# Substitutions in a minibinder against a YbgC/FadM family acyl-CoA thioesterase

The target was a YbgC/FadM family acyl-CoA thioesterase from Rhodospirillaceae.

Target sequence: MYHSNYLNFAERARTEMVRTLGIRQSDLAAGGKGHAFAVRHMGVDFLKPARLDDLLEVETAVVEVGGASMELAQIISRLDDGAVLVRLQVRLAYISLADGKPARIPPGLKAPMQAPMQAKVNETNERL

Starting binder sequence: MKKKSKPELASEAMKSNPLKRWRFIIDAKTGKIIGMIPGYPPKNPEDERRLDELFREIVRKYRQ

All structures and changes in binding described here were computed, and none was measured.

## Round 1: A10Y

The substitution A10Y, in the binder's first helix, was predicted to be severely damaging, and the starting design remained the reference. Ala10 had rested against target Ala73 and Gln89, whereas tyrosine reached only Gln89. Binder Pro7 also lost target Gly43, Val44 and Leu88, suggesting that the bulky ring kept the helix from lying flat on the target's strands.

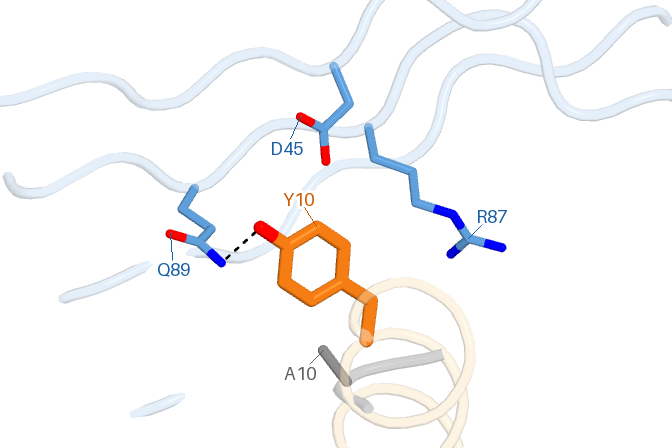
A10Y near target Asp45, Arg87 and Gln89, with the old binder laid onto the new pose, the old side chain in gray, the new one in orange and target residues in blue. These views use one predicted model apiece and draw its polar contacts as dashes; the text goes by what most predictions agree on, which may be fewer bonds.

## Round 2: I26M

With I26M, in the binder's first strand, predicted binding was essentially unchanged, and the reference was kept. Like isoleucine, methionine touched target Phe9 and Val58 and formed a backbone hydrogen bond with target Leu56, as might be expected of a similarly sized nonpolar residue. Elsewhere, binder Met14 gained target Gln74, while binder Leu19 lost target Ala61.

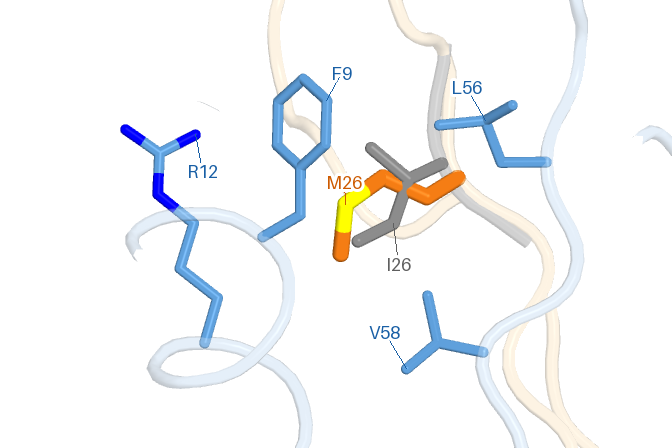
I26M with target Phe9, Arg12, Leu56 and Val58.

## Round 3: F55M

F55M, in the binder's second helix, gave a better predicted binder and became the reference. Phe55 had lain against the acidic target Glu57, whereas Met55 met target Leu79, plausibly a more suitable partner for a nonpolar side chain. Binder Met36 also gained a contact with target Thr124 and a backbone hydrogen bond to target Asn125, so the benefit may not have been purely local.

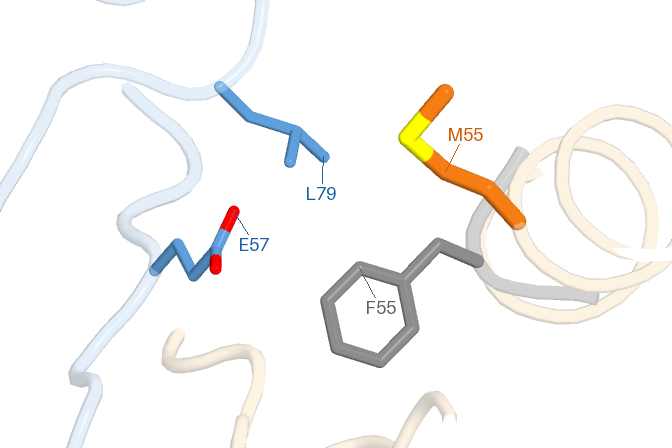
F55M with target Glu57 and Leu79.

## Round 4: I25F

The first-strand substitution I25F scored below the reference and was discarded. Ile25 had touched target Leu79, and phenylalanine kept that contact while extending to target Glu57. However, binder Met36 lost its hydrogen bond to target Asn125, and binder Pro38 lost target Val121. The ring may have fitted less well than a compact, branched side chain, disturbing nearby parts of the binder.

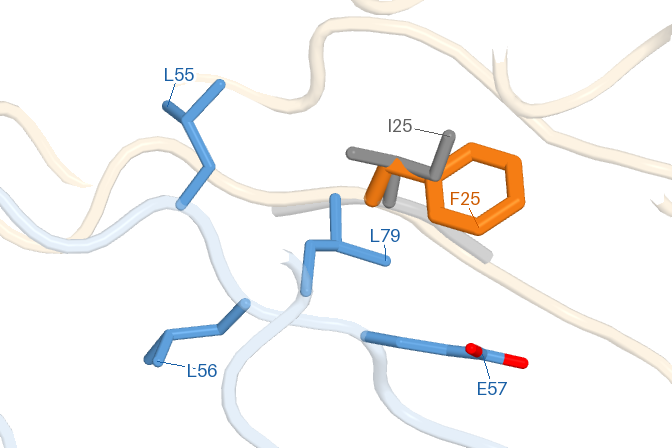
I25F with target Leu55, Leu56, Glu57 and Leu79.

## Round 5: I26M

Repeated in the design carrying Met55, I26M was predicted to be advantageous, and this variant became the reference. Position 26 again kept target Phe9, Val58 and Leu56 as partners, but the backbone of binder Thr30 now formed a hydrogen bond to target Arg12. Methionine may have let the following loop settle differently, although the contacts did not establish why the gain depended on the background.

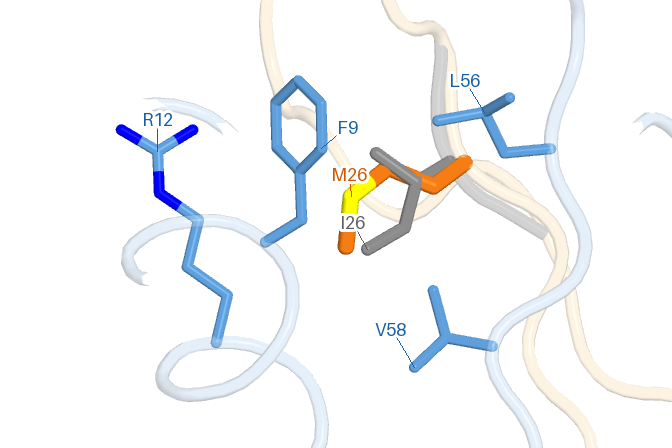
I26M with target Phe9, Arg12, Leu56 and Val58.

## Round 6: A10Y

When A10Y was introduced into the new reference, the variant was predicted to bind worse and was dropped. Tyrosine again kept target Gln89 but lost Ala73. Binder Ser5 lost its hydrogen bond to target Asp45, and binder Lys6 and Pro7 lost target Gln89 and Gly43, respectively. Both backgrounds thus pointed to limited room beneath the first helix.

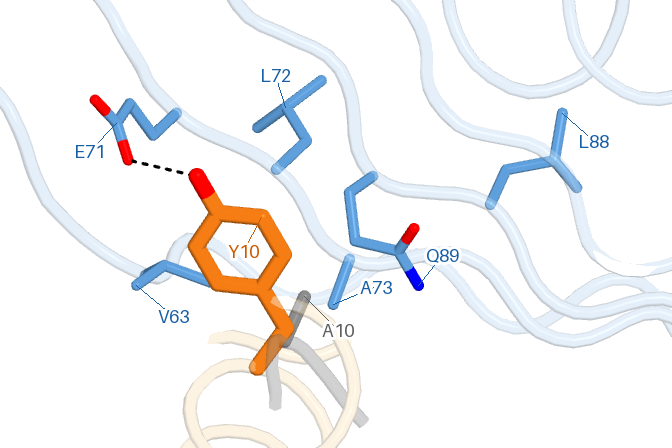
A10Y with target Val63, Glu71, Leu72, Ala73, Leu88 and Gln89.

## Round 7: P7A

P7A, in the first helix, was predicted to be tolerated, though it did not replace the reference. Alanine retained proline's contacts with target Val44, Asp45, Arg87 and Leu88 and gave up Gly43 and Gln89, while binder Lys6 gained target His41. A small nonpolar side chain apparently sufficed without the proline ring.

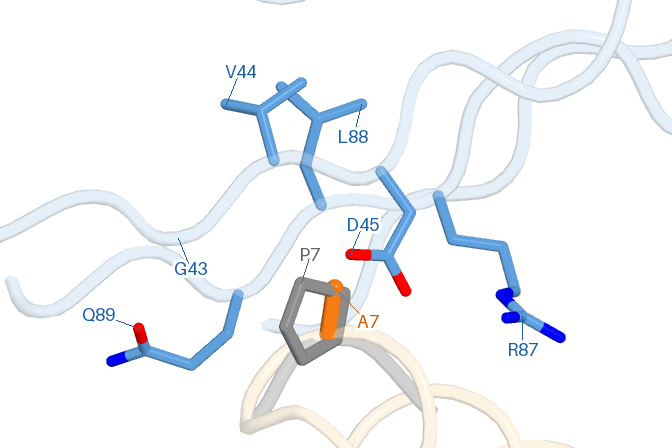
P7A with target Gly43, Val44, Asp45, Arg87, Leu88 and Gln89.

## Round 8: Y40L

The loop substitution Y40L scored about level with the reference and was not retained. Tyr40 had rested on target Gln118, which leucine only grazed. That peripheral contact therefore seemed to contribute little on its own.

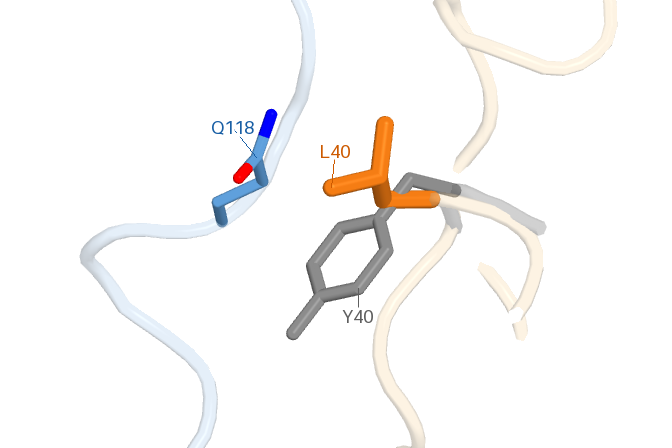
Y40L with target Gln118.

## Round 9: S11I

Predicted binding changed little with S11I in the first helix, so the reference stood. Isoleucine kept serine's contact with target Ile75 and added Arg87. However, binder Met14 lost target Thr60 and Gln74, and binder Glu8 came close to the like-charged target Asp45. These changes may have offset the added nonpolar contact.

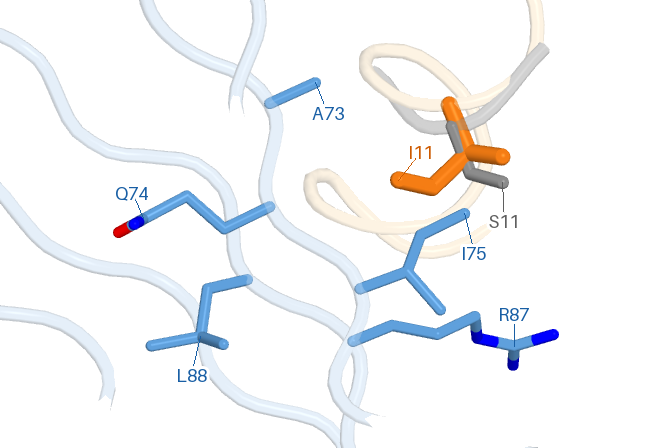
S11I with target Ala73, Gln74, Ile75, Arg87 and Leu88.

## Round 10: L19M

L19M, in the loop after the first helix, was predicted to be neutral and was not carried forward. Leucine had only brushed target Pro116, Met117 and Gln118, and methionine made similarly faint contact with Pro116 and Met117. With so little engagement, the shape of the nonpolar side chain probably mattered little.

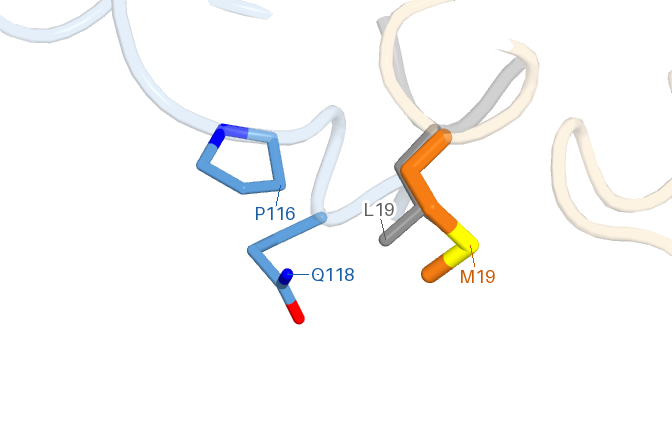
L19M with target Pro116 and Gln118.

## Round 11: P7N

P7N yielded a poorer predicted binder than the reference and was rejected. Asparagine formed a hydrogen bond to target Asp45 and still touched Gly43, but lost proline's contacts with target Val44, Arg87, Leu88 and Gln89. Along the helix, binder Ala10 and Ala13 lost target Ala73 and Val63, respectively. Since alanine had been tolerated, the polar amide probably seated the helix less well than a compact nonpolar group.

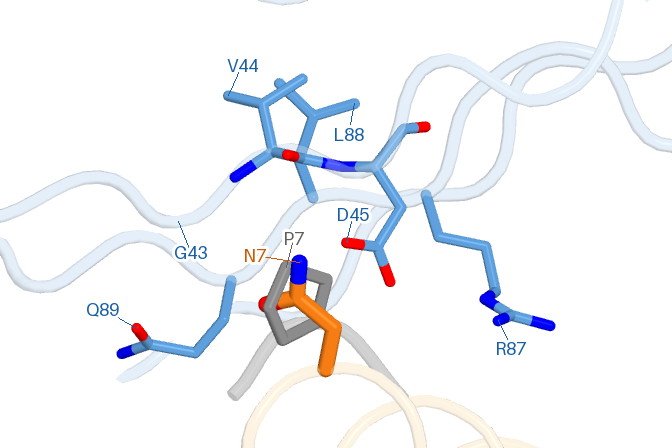
P7N with target Gly43, Val44, Asp45, Arg87, Leu88 and Gln89.

## Round 12: I37A

The loop variant I37A scored far below the reference and was discarded. Ile37 had made only marginal contact with target Glu57 and Val121, and alanine made no stable contact at all. Binder Ile25 also lost target Glu57, and binder Thr30 lost its hydrogen bond to target Arg12. So large a penalty from a marginal position suggested that isoleucine supported the binder's own fold.

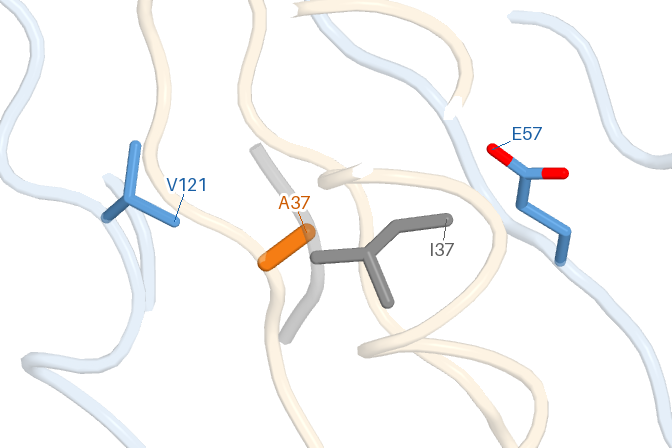
I37A with target Glu57 and Val121.

## Round 13: R23L

In the first strand, R23L was predicted to be damaging and was not kept. Arg23 had formed a salt bridge with target Glu57. Leucine lay against target Glu57 and Glu59 but could not balance either charge, which probably accounted for the decline. Binder Trp22 and Met36 also lost contact with target Thr20 and Thr124, respectively.

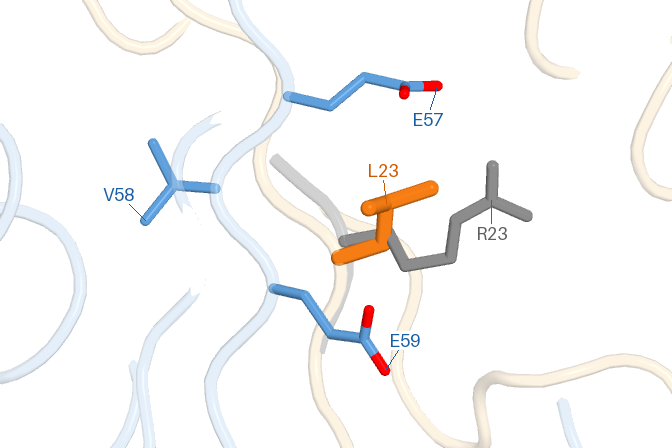
R23L with target Glu57, Val58 and Glu59.

## Round 14: I58A

I58A, in the second helix, was predicted to bind much worse, and the reference was retained. Ile58 had been only fleetingly in touch with target Asn125, and alanine had no lasting target partner. Farther away, binder Phe24 lost target Met17, and the hydrogen bond from binder Thr30 to target Arg12 disappeared. As at position 37, the likely cause was a loss of hydrophobic bulk within the binder.

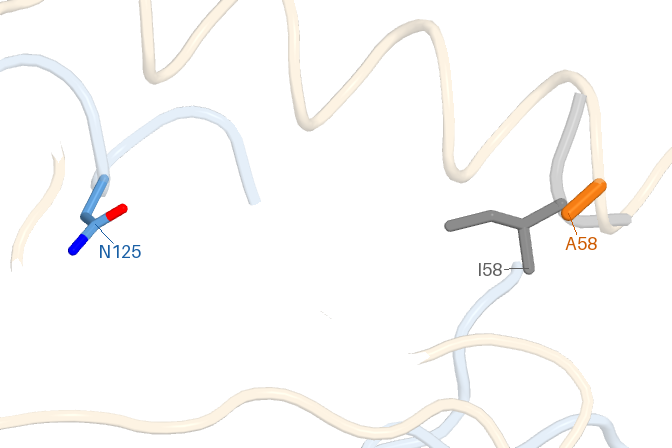
I58A with target Asn125.

## Round 15: N44S

The loop substitution N44S scored much the same as the reference, which stayed in place. Neither asparagine nor serine contacted the target persistently. Binder Arg21 gained target Ala61 and binder Met14 lost target Thr60, but exchanging small polar residues away from the interface had no evident net effect.

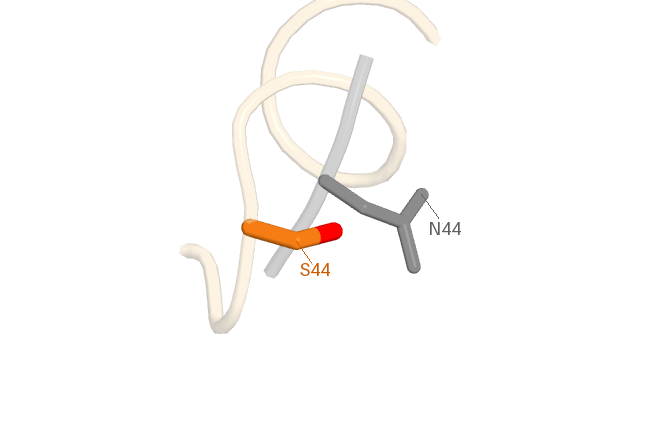
N44S, with no target residue close enough to be drawn.

## Round 16: R21Q

R21Q, just before the first strand, was predicted to be tolerated but was not adopted. Arginine's salt bridge with target Glu59 gave way to a glutamine hydrogen bond to the same residue and a contact with target Ala61. Binder Lys20 also gained a backbone hydrogen bond with target Val62. Together, these interactions may have made up for the missing charge.

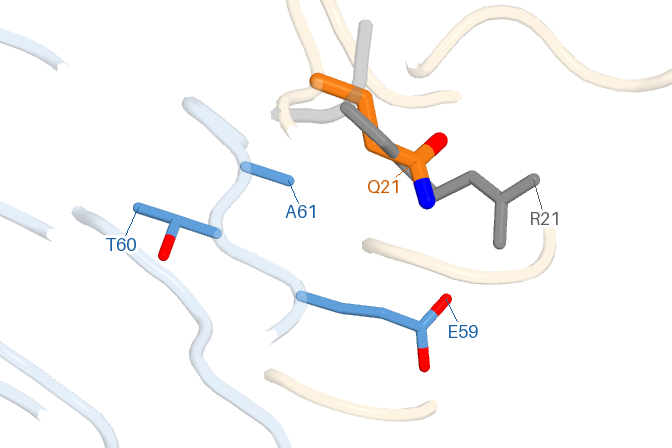
R21Q with target Glu59, Thr60 and Ala61.

## Round 17: Y40F

With Y40F, the design was a poorer predicted binder, and the substitution was dropped. Phenylalanine did not maintain tyrosine's contact with target Gln118. Binder Met36 also lost target Val121, Thr124 and its hydrogen bond to Asn125. The missing hydroxyl alone could not explain the result, because leucine also lacked it and had been tolerated. The disengagement of Met36 was a likelier cause, though its origin was unclear.

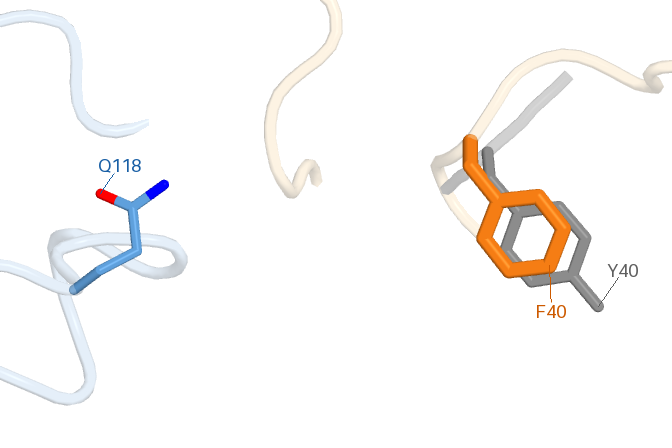
Y40F with target Gln118.

## Round 18: R23H

The strand variant R23H was predicted to bind worse than the reference and was set aside. Histidine replaced arginine's salt bridge to target Glu57 with a hydrogen bond and also touched target Glu59. Because histidine is shorter and usually uncharged, this result and that of R23L suggested that the site favored a long, positively charged side chain.

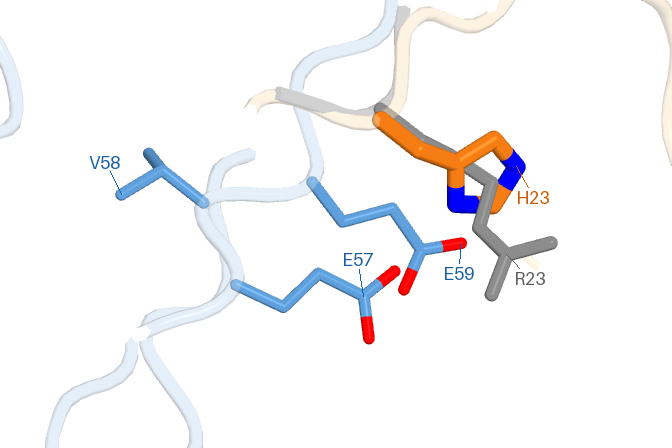
R23H with target Glu57, Val58 and Glu59.

## Round 19: I25Q

I25Q, in the first strand, was predicted to be highly damaging and was rejected. Ile25 had contacted target Glu57 and Leu79 in the reference, whereas glutamine kept only Leu79. The binder shifted on the target, and its distant Ser5, Lys6 and Pro7 lost target Asp45, Gln89 and Gly43, respectively. Taken with I25F, this suggested that a compact, branched, nonpolar residue helped position the strand.

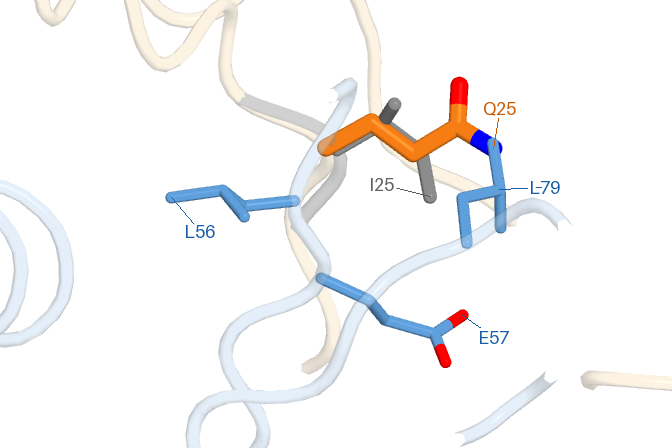
I25Q with target Leu56, Glu57 and Leu79.

## Final design

The best design was the reference established in round 5, which carried F55M and I26M. It was predicted to bind far better than the starting design, and its interface was modelled with confidence.

Final binder sequence: MKKKSKPELASEAMKSNPLKRWRFIMDAKTGKIIGMIPGYPPKNPEDERRLDELMREIVRKYRQ

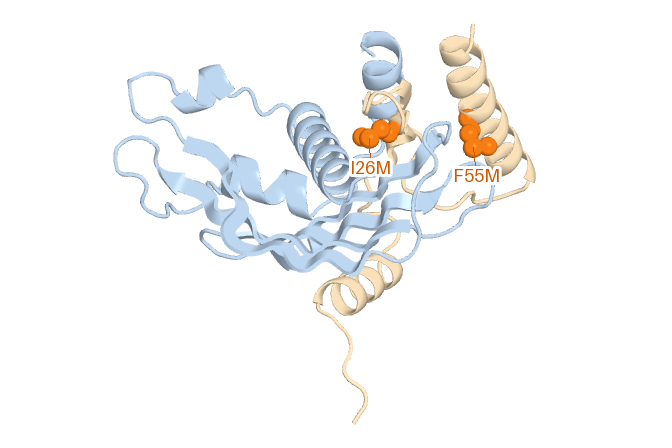
The final complex, with the target in pale blue, the binder in pale orange and the side chains that differ from the start as orange spheres.

## What the predictions favor for this target

The modelled interface centered on a binder strand paired with the target's sheet, with backbone hydrogen bonds from binder Trp22, Phe24 and Met26 to target Thr60, Val58 and Leu56. The aromatic rings of Trp22 and Phe24 lay against the target helix around Met17 and Thr20, although neither was varied. Along this strand, the predictions favored arginine at 23 opposite target Glu57 and isoleucine at 25 beside target Leu79. Methionine was preferred to phenylalanine at binder position 55, also beside Leu79. With Met55 present, it was favored at 26 as well, against target Phe9 and Val58.

The binder's first helix formed a second contact surface, with Met14 spanning target Glu59, Ala61, Ala73 and Ile75. Here the predictions favored small nonpolar residues: proline or alanine at 7 and alanine at 10. They also favored keeping binder Ile37 and Ile58, probably for internal support, and the contacts of binder Met36 with target Val121, Thr124 and Asn125. Binder positions 11, 19, 21 and 44 tolerated the replacements tried.

The changes to avoid, according to the predictions, were a bulky ring at binder position 10, a polar amide at 7, loss of the charge at 23, an aromatic or polar residue at 25, phenylalanine at 40, and truncation to alanine at 37 or 58.